Student: How does an antibody grip a surface that mixes oily side chains with charged ones? The target is Ubiquitin-related modifier 1 homolog, from flowering plants.

Target sequence: MLLFLLVSKLCRFSDMKLTVEFGGGLELLCNSVKIHNVNVELQSGAEKLTMKDLLSWIRTNLIKERPEMFMKGDTVRPGVLALVNDCDWELSGQLDTTLEEKDVVVFISTLHGG

Starting antibody Fv: VH: EVQLVQSGAEVKKPGSSVKVSCKASGGSFRNYLISWVRQAPGQGLEWMGVILPILGLTDYAQKFQGRVTITADESTSTAYMELSSLRSEDTAVYYCARARIQRGPGAFDYWGQGTLVTVSS VL: NFMLTQPHSVSESPGKTVTISCTRSSGSIFFDGAQWYQQRPGSAPTTVIYRNDKRPSGVPDRFSGSIDSSSNSASLTISGLKTEDEADYYCQSVSYSLAIIVFGGGTKLTVL

The two are predicted to dock like this:
């Protein structure tokens, strides 16, 4: 058992480092940058970050124009796929999906004319 | 407040061993990571290894694997680094440095004053 | 293993701003994290930045750290340069998968 593996599980940070990716044209809303390494601050006293929290953060910090093309209300617009580590978020609780350090979150627009 | 106090300078012959101590005072000991870092004259910093005293877990840099042993004595709040089969290129200042587990193993918050080890024939 | 590459030296006048770079050869410096240490002549190092951009208590806010993910590099920026900032500066990063801690070669900052 490596000491570094144990330490990685015991770290407590006030923020969470993630990768956020955009595809299917959504990157155009973020100055055409597809892949973002982001540092998301946890709310005071929170132990976990949810997809709902991340979407709110993305709306404020990454989306530069036309936020309605990405979100409707508190969730993604219909026709946007949301994946967490290559798994559709439908399998982990959608907005309630909890995120961990180094997670890769992908948003892909699949709408074509519809 | 928190201090890491190291043992005094040593002069050693090639082929011998040296054991440097690092005593923590003014704070907790057993649940902090203690790393050893050396600096040859006019050279940069080089990480040697780390111990977590509460569990007795160690990890060593590959370059020193087999020659370095890092230990801790919780009762005296003291970490030790022993380097064997000394050569002239082992002449350096040896530092201990402390890190909080919660901040990761490389985020050193306090450093010892350093111990000069001179290896000469 | 990976390497951290720093310029050998940098210089700047008092009151100005200097930036010291640190490029990691493999693995993400953003995710693994970068630390910065100051070492004045004859003294032990002290930590000025940890986890990319965090300052330990007692470190002036004119010291700041940042990451450029596209070049896989960290930067230490010192504004309002003082003569007491003349020192060697080392970046450092960790690989949890390789179980190693690596230092850069160091940068000598001269304040003219």
């Amino acid at each position: 058992m490596l000491l570094f593996l144990l330490v990685s599980k015991l770290c407590r940070f006030s923020d969470m480092k993630l990768t956020v990716e955009f595809g299917g044209g959504l990157e155009l809303l973020c100055n055409s940058v597809k892949i973002h390494n982001v540092n998301v601050e946890l709310q005071s006293g929170a132990e976990k970050l949810t997809m709902k929290d991340l979407l709110s953060w993305i709306r404020t910090n990454l989306i530069k124009e036309r936020p309605e093309m990405f979100m409707k209300g508190d969730t993604v617009r219909p026709g946007v796929l949301a994946l967490v580590n290559d798994c559709d978020w439908e399998l982990s609780g959608q907005l309630d999906t909890t995120l961990e350090e180094k997670d890769v979150v992908v948003f892909i627009s699949t709408l074509h004319g519809g | 407040e928190v201090q890491l106090v190291q043992s005094g300078a040593e002069v050693k012959k090639p082929g011998s061993s040296v054991k440097v101590s690092c005593k923590a005072s003014g704070g907790s000991f057993r649940n902090y990571l203690i790393s050893w870092v050396r600096q040859a004259p006019g050279q940069g910093l080089e990480w040697m290894g780390v111990i977590l005293p509460i569990l007795g877990l160690t990890d060593y840099a590959q370059k020193f694997q087999g020659r370095v042993t890092i230990t801790a004595d919780e009762s005296t709040s003291t970490a030790y680094m022993e380097l064997s089969s000394l050569r002239s290129e082992d002449t350096a200042v040896y530092y201990c440095a402390r890190a909080r587990i919660q901040r990761g193993p490389g985020a050193f918050d306090y450093w010892g004053q350093g111990t000069l080890v001179t290896v000469s024939s | 293993n990976f390497m951290l590459t720093q310029p050998h030296s940098v210089s700047e006048s008092p009151g100005k701003t200097v930036t010291i770079s640190c490029t990691r050869s493999s693995g993400s410096i953003f995710f693994d994290g970068a630390q910065w240490y100051q070492q004045r002549p004859g003294s032990a190092p002290t930590t000025v930045i940890y986890r990319n951009d965090k300052r330990p208590s007692g470190v002036p806010d004119r010291f700041s750290g940042s990451i450029d993910s596209s070049s896989n590099s960290a930067s230490l920026t010192i504004s309002g340069l003082k003569t007491e900032d003349e020192a060697d500066y080392y970046c450092q990063s960790v690989s949890y998968s390789l179980a190693i801690i690596v230092f850069g070669g160091g940068t000598k900052l001269t304040v003219l």

Tutor: Burying oily groups pays, but burying a charge is costly unless it finds a partner. Every structure and outcome here is a computer prediction, not a measurement. Numbering runs sequentially along each chain, without an antibody scheme.

Student: If heavy-chain L33V and P105I are made, does binding suffer?

Tutor: No, predicted binding holds about steady. Neither design has a reliable placement on the target, so contacts explain nothing. The start remains the parent sequence, the design on which edits are made.

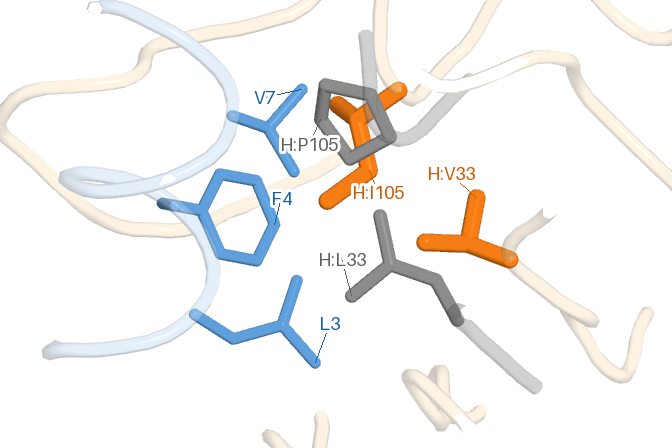
Heavy-chain L33V and P105I, old side chains gray and new orange, with target Leu3, Phe4 and Val7 in blue. Here and below, any dashes link polar atoms that lie close in one sampled model; the text goes by what most predictions agree on, which may be fewer bonds.

Student: Do light-chain R51Y and I101L weaken or strengthen the association?

Tutor: Neither, by prediction. Trading a charge for a ring and reshaping an oily side chain leaves the placement uncertain, and neither edit is kept.

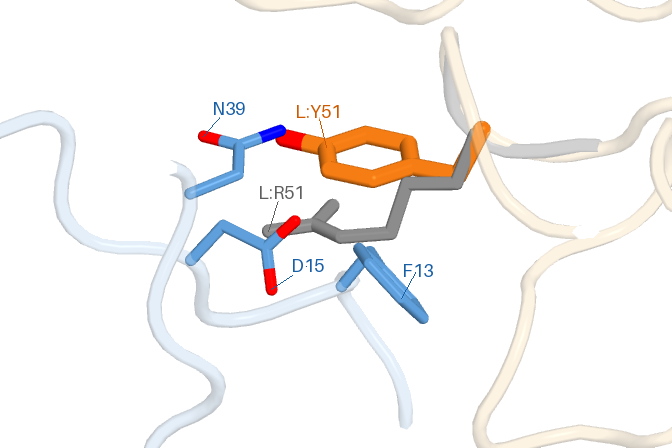
Light-chain R51Y with target Phe13, Asp15 and Asn39, the old binder overlaid on the new pose.

Student: Your verdict on heavy-chain V50K and R103K: tighter, looser or the same?

Tutor: Looser, as modelled, so both are dropped. Without a trustworthy structure, the cause stays open.

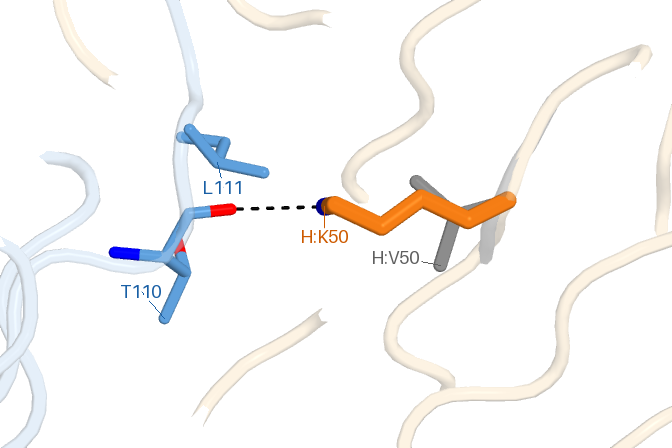
Heavy-chain V50K with target Thr110 and Leu111, the old binder overlaid on the new pose.

Student: Would binding suffer with heavy-chain L55V and light-chain R51K?

Tutor: No, it is expected to stay much the same. Both edits conserve chemical character, the docking remains unresolved, and the parent sequence stands.

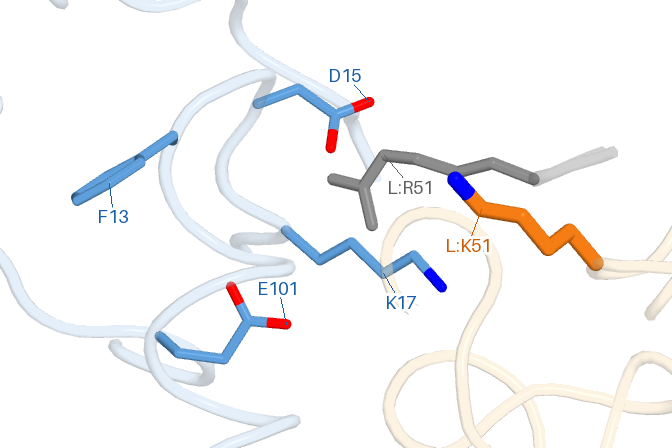
Light-chain R51K with target Phe13, Asp15, Lys17 and Glu101.

Student: Do heavy-chain R100Y and Q102L, with light-chain I100T, weaken or strengthen the association?

Tutor: They strengthen it in the prediction, and all three enter the parent sequence. A definite pose emerges. Heavy-chain Leu102, in CDR-H3, rests against target Leu10 and Arg12, with a backbone-to-backbone hydrogen bond to the latter. Heavy-chain Tyr100 has no lasting contact, and light-chain Thr100 only grazes target Phe4. Leucine plausibly suits its oily neighbour, but no edit can be credited alone.

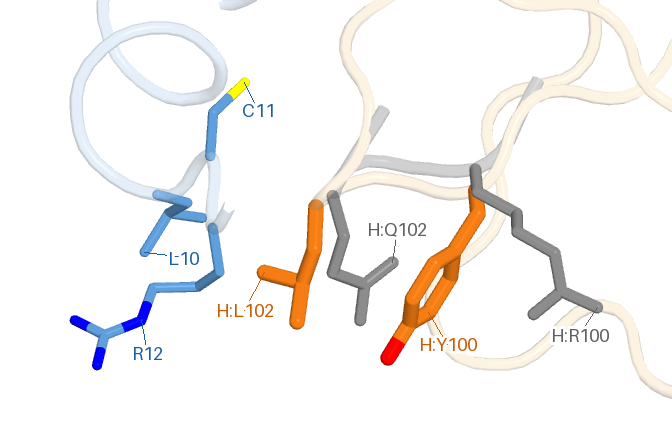
Heavy-chain Q102L and R100Y with target Leu10, Cys11 and Arg12.

Student: Tighter, looser or the same with light-chain K54Q and S95W?

Tutor: Predicted looser, and the pose becomes uncertain, so neither stays. Light-chain Lys54 forms a salt bridge with target Asp15, which neutral glutamine cannot. Light-chain Ser95 brushes target Phe4, where tryptophan may be too bulky.

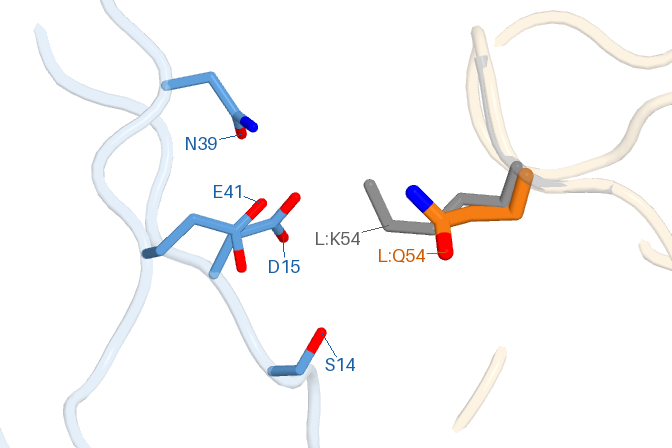
Light-chain K54Q overlaid on the earlier pose, with target Ser14, Asp15, Asn39 and Glu41.

Student: If light-chain F31H and Y96L are made, does binding suffer?

Tutor: Yes, modelled binding suffers, and both are discarded. In the parent sequence, light-chain Phe31 lies against target Lys17, Leu18, Asn37 and Lys102, while light-chain Tyr96 meets target Phe4 and Ser8. The new design has no dependable pose, but more polar histidine and smaller leucine may cover those surfaces poorly.

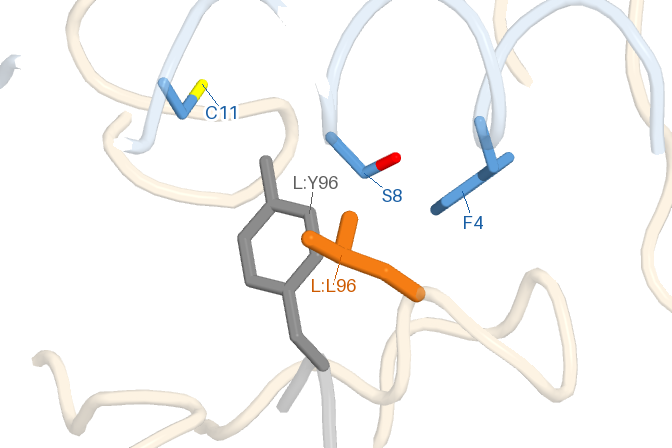
Light-chain Y96L with target Phe4, Ser8 and Cys11.

Student: Do heavy-chain L55W and light-chain F30D weaken or strengthen the association?

Tutor: They weaken the computed association and unsettle the pose, so the parent sequence stays. Heavy-chain Leu55 hardly reaches target Leu6, whereas light-chain Phe30, in CDR-L1, covers target Lys17, Asn37 and Val38. Losing that ring is a plausible cost, though the tryptophan may contribute.

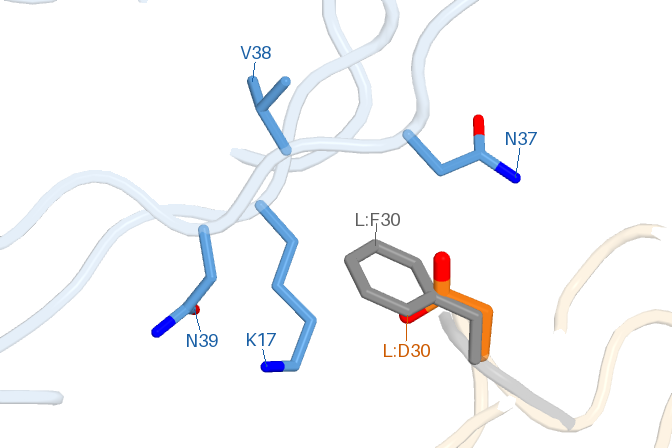
Light-chain F30D overlaid on the earlier pose, with target Lys17, Asn37, Val38 and Asn39.

Student: Your verdict on heavy-chain D59F with light-chain F30W?

Tutor: Looser by prediction, with no clear placement, and neither is kept. Heavy-chain Asp59 touches target Phe4 and hydrogen-bonds to the backbone of target Met1 and Leu3, at the start of a helix. Aspartate suits the exposed amides at such a helix end, and phenylalanine cannot replace those bonds. Tryptophan may also overfill the space of light-chain Phe30.

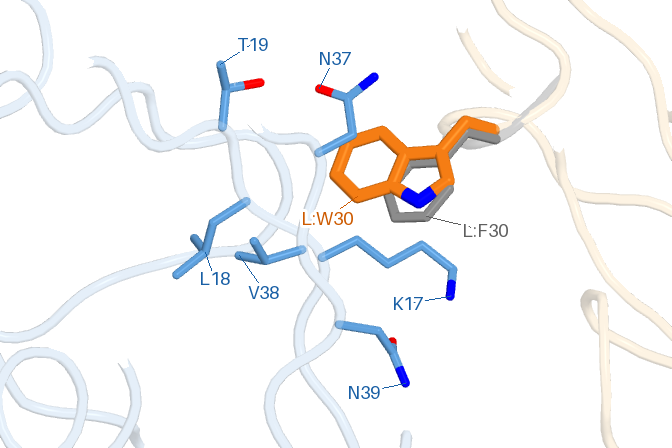
Light-chain F30W overlaid on the earlier pose, with target Lys17 to Thr19 and Asn37 to Asn39.

Student: Would binding suffer with heavy-chain R103E and light-chain N52D?

Tutor: No, predicted binding actually improves greatly, and both join the parent sequence. Light-chain Asn52 only skims target Lys17, but aspartate there forms a salt bridge with it. Heavy-chain position 103 stays marginal to target Cys11 and Phe13. Elsewhere, packing against target Phe4 and Asn39 grows, while light-chain Asp32 loses its bridge to target Lys102. The new charge pair is the likeliest explanation, although it is not tested alone.

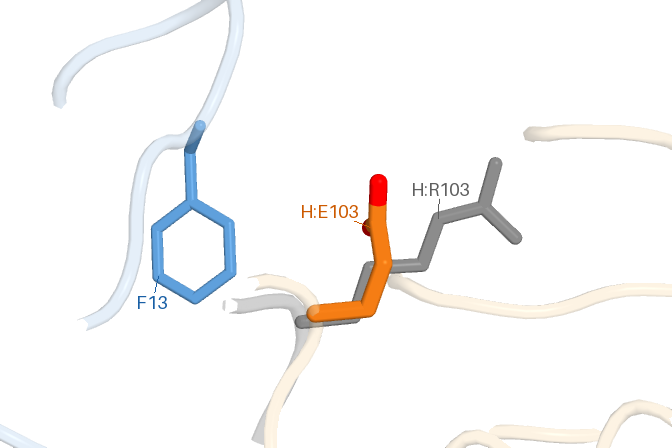
Heavy-chain R103E with target Phe13.

Student: Do heavy-chain L33T and L57W weaken or strengthen the association?

Tutor: They are expected to weaken it, and both are dropped. Heavy-chain Leu33 nestles against target Leu3 and Val7, which threonine scarcely reaches. Tryptophan keeps the contacts of heavy-chain Leu57 with target Leu2 and Leu3 and adds Leu6. Threonine's polarity or tryptophan's bulk may outweigh that extra contact.

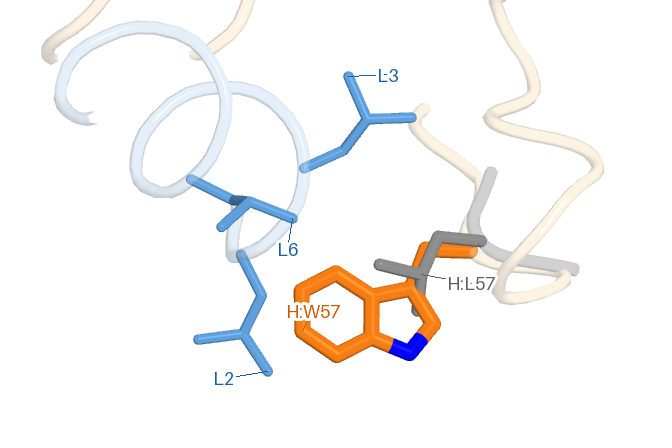
Heavy-chain L57W with target Leu2, Leu3 and Leu6.

Student: Tighter, looser or the same with heavy-chain L102P and P105I?

Tutor: Tighter, as computed, and both are carried forward. Heavy-chain Pro102 gives up target Leu10 but leans on Arg12 and keeps the backbone hydrogen bond. Heavy-chain Ile105 reaches target Val7 as well as Phe4, and neighbouring helix contacts rearrange. Isoleucine may fit this oily face better, though P105I brings no gain alongside L33V in the start, so context seems to matter.

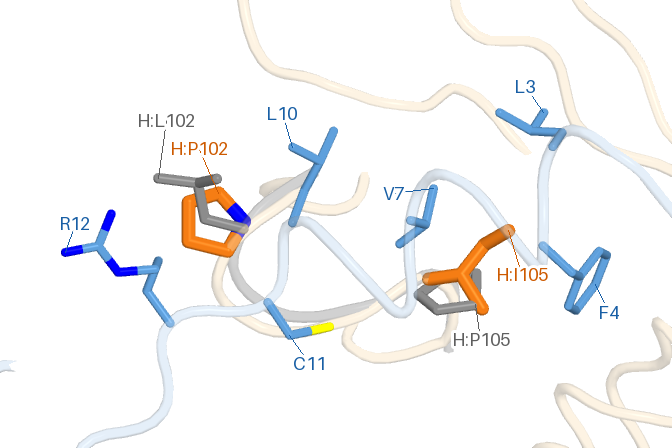
Heavy-chain L102P and P105I with target Phe4, Val7, Leu10 and Arg12.

Student: If heavy-chain L33V and Y100P are made, does binding suffer?

Tutor: No, modelled binding is about level, and the parent sequence is unchanged. Valine draws back from target Leu3 and Val7, while other heavy-chain residues gain helix contacts that may compensate. Heavy-chain position 100 has no steady contact either way. Since valine is about threonine's size, shortening alone probably does not explain the L33T design.

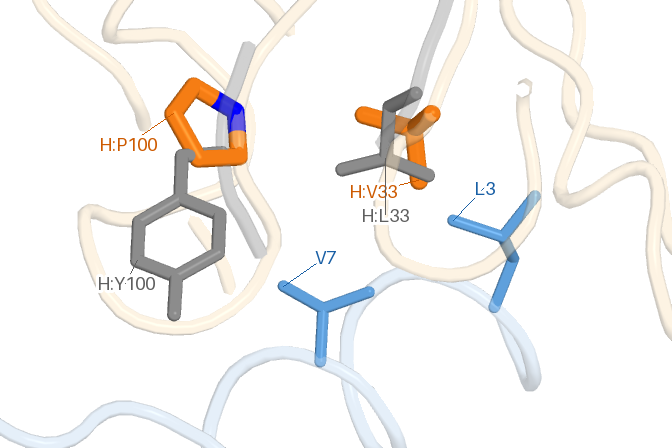
Heavy-chain L33V and Y100P with target Leu3 and Val7.

Student: Do light-chain R51I and A99K weaken or strengthen the association?

Tutor: They weaken it sharply in the prediction, so neither stays. Light-chain Arg51, in CDR-L2, lies against target Phe13 and like-charged Lys17, and forms salt bridges with target Asp15 and Glu101. Isoleucine retains only Phe13, and light-chain Lys54 also loses its bridge. Light-chain Lys99 keeps alanine's contact with target Phe4 and hydrogen-bonds to the backbone of Met1, so the lost charge pairs look the likelier cause.

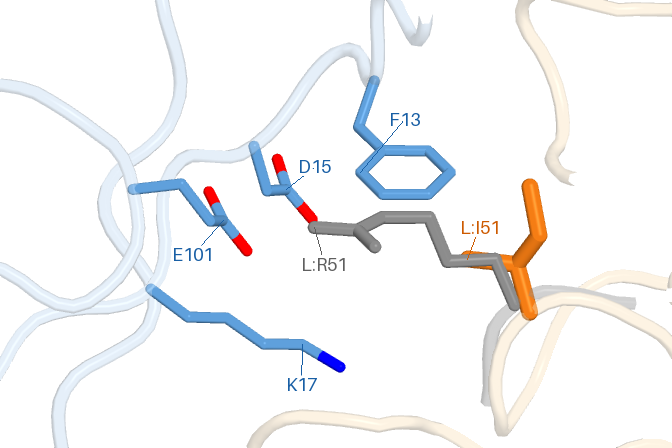
Light-chain R51I with target Phe13, Asp15, Lys17 and Glu101.

Student: Your verdict on heavy-chain L57D and I105A with light-chain R51E?

Tutor: Far looser by prediction, and all are discarded. Light-chain Glu51 holds none of arginine's contacts, perhaps repelled by target Asp15 and Glu101. Heavy-chain Ala105 loses target Val7, and heavy-chain Asp57 puts a charge against oily target Leu3. Any of these could hurt. Position 51 may tolerate edits in the start simply because no settled interface exists there.

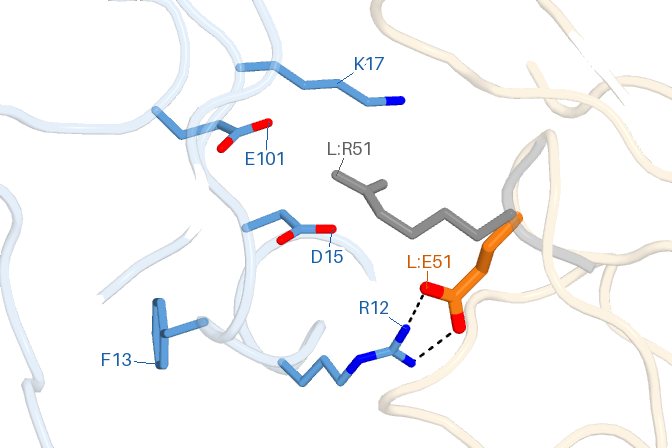
Light-chain R51E with target Arg12, Phe13, Asp15, Lys17 and Glu101.

Student: Would binding suffer with light-chain F30Y, F31E and T100L?

Tutor: Yes, predicted binding suffers badly, no credible pose remains, and none is kept. Light-chain Phe30 and Phe31 spread over the target strands around Lys17 and Asn37, while light-chain Thr100 barely meets target Phe4. An added hydroxyl and a charge may disrupt that packing, but the effects cannot be separated.

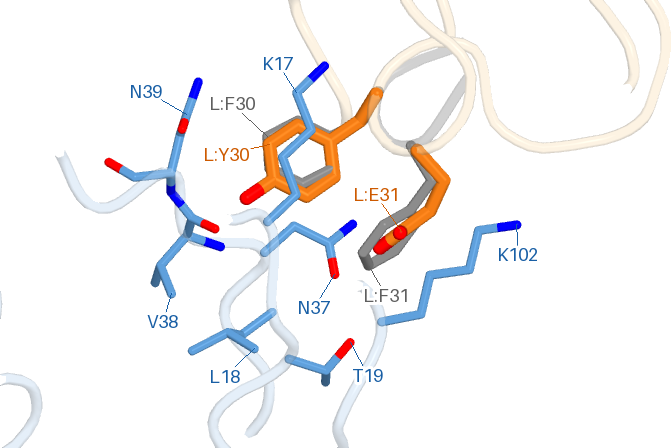
Light-chain F30Y and F31E overlaid on the earlier pose, with target Lys17, Leu18, Asn37, Val38 and Lys102.

Student: Which design is best overall?

Tutor: The one carrying heavy-chain R100Y, Q102P, R103E and P105I with light-chain N52D and I100T. It is predicted to bind far better than the start, with moderate confidence in its interface.

Final sequence: VH: EVQLVQSGAEVKKPGSSVKVSCKASGGSFRNYLISWVRQAPGQGLEWMGVILPILGLTDYAQKFQGRVTITADESTSTAYMELSSLRSEDTAVYYCARAYIPEGIGAFDYWGQGTLVTVSS VL: NFMLTQPHSVSESPGKTVTISCTRSSGSIFFDGAQWYQQRPGSAPTTVIYRDDKRPSGVPDRFSGSIDSSSNSASLTISGLKTEDEADYYCQSVSYSLATIVFGGGTKLTVL

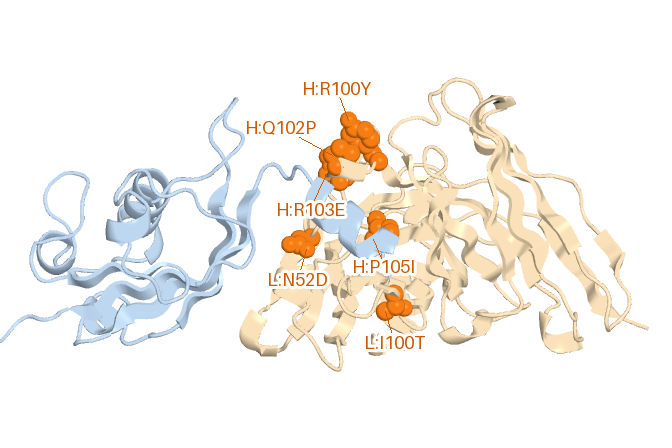
The final complex, target pale blue and binder pale orange, with side chains that differ from the start as orange spheres.

Student: So what does this target want from a binder?

Tutor: The predictions favor nonpolar cover for the target helix at Leu3, Phe4 and Val7, from heavy-chain Leu33 or valine, Leu57 and Ile105, plus light-chain Tyr96. Heavy-chain Asp59 bonds to the helix's start, and the backbone of heavy-chain Pro102 pairs with target Arg12. On the target strands, they favor light-chain Phe30 and Phe31. They also favor matched charges: light-chain Arg51 for target Asp15 and Glu101, light-chain Lys54 for target Asp15, and light-chain Asp52 for target Lys17.

Because the edits come in groups, each preference is an inference. Still, the predictions disfavor removing those charges, replacing the light-chain aromatic rings, or putting polar side chains in place of the leucines that face the helix.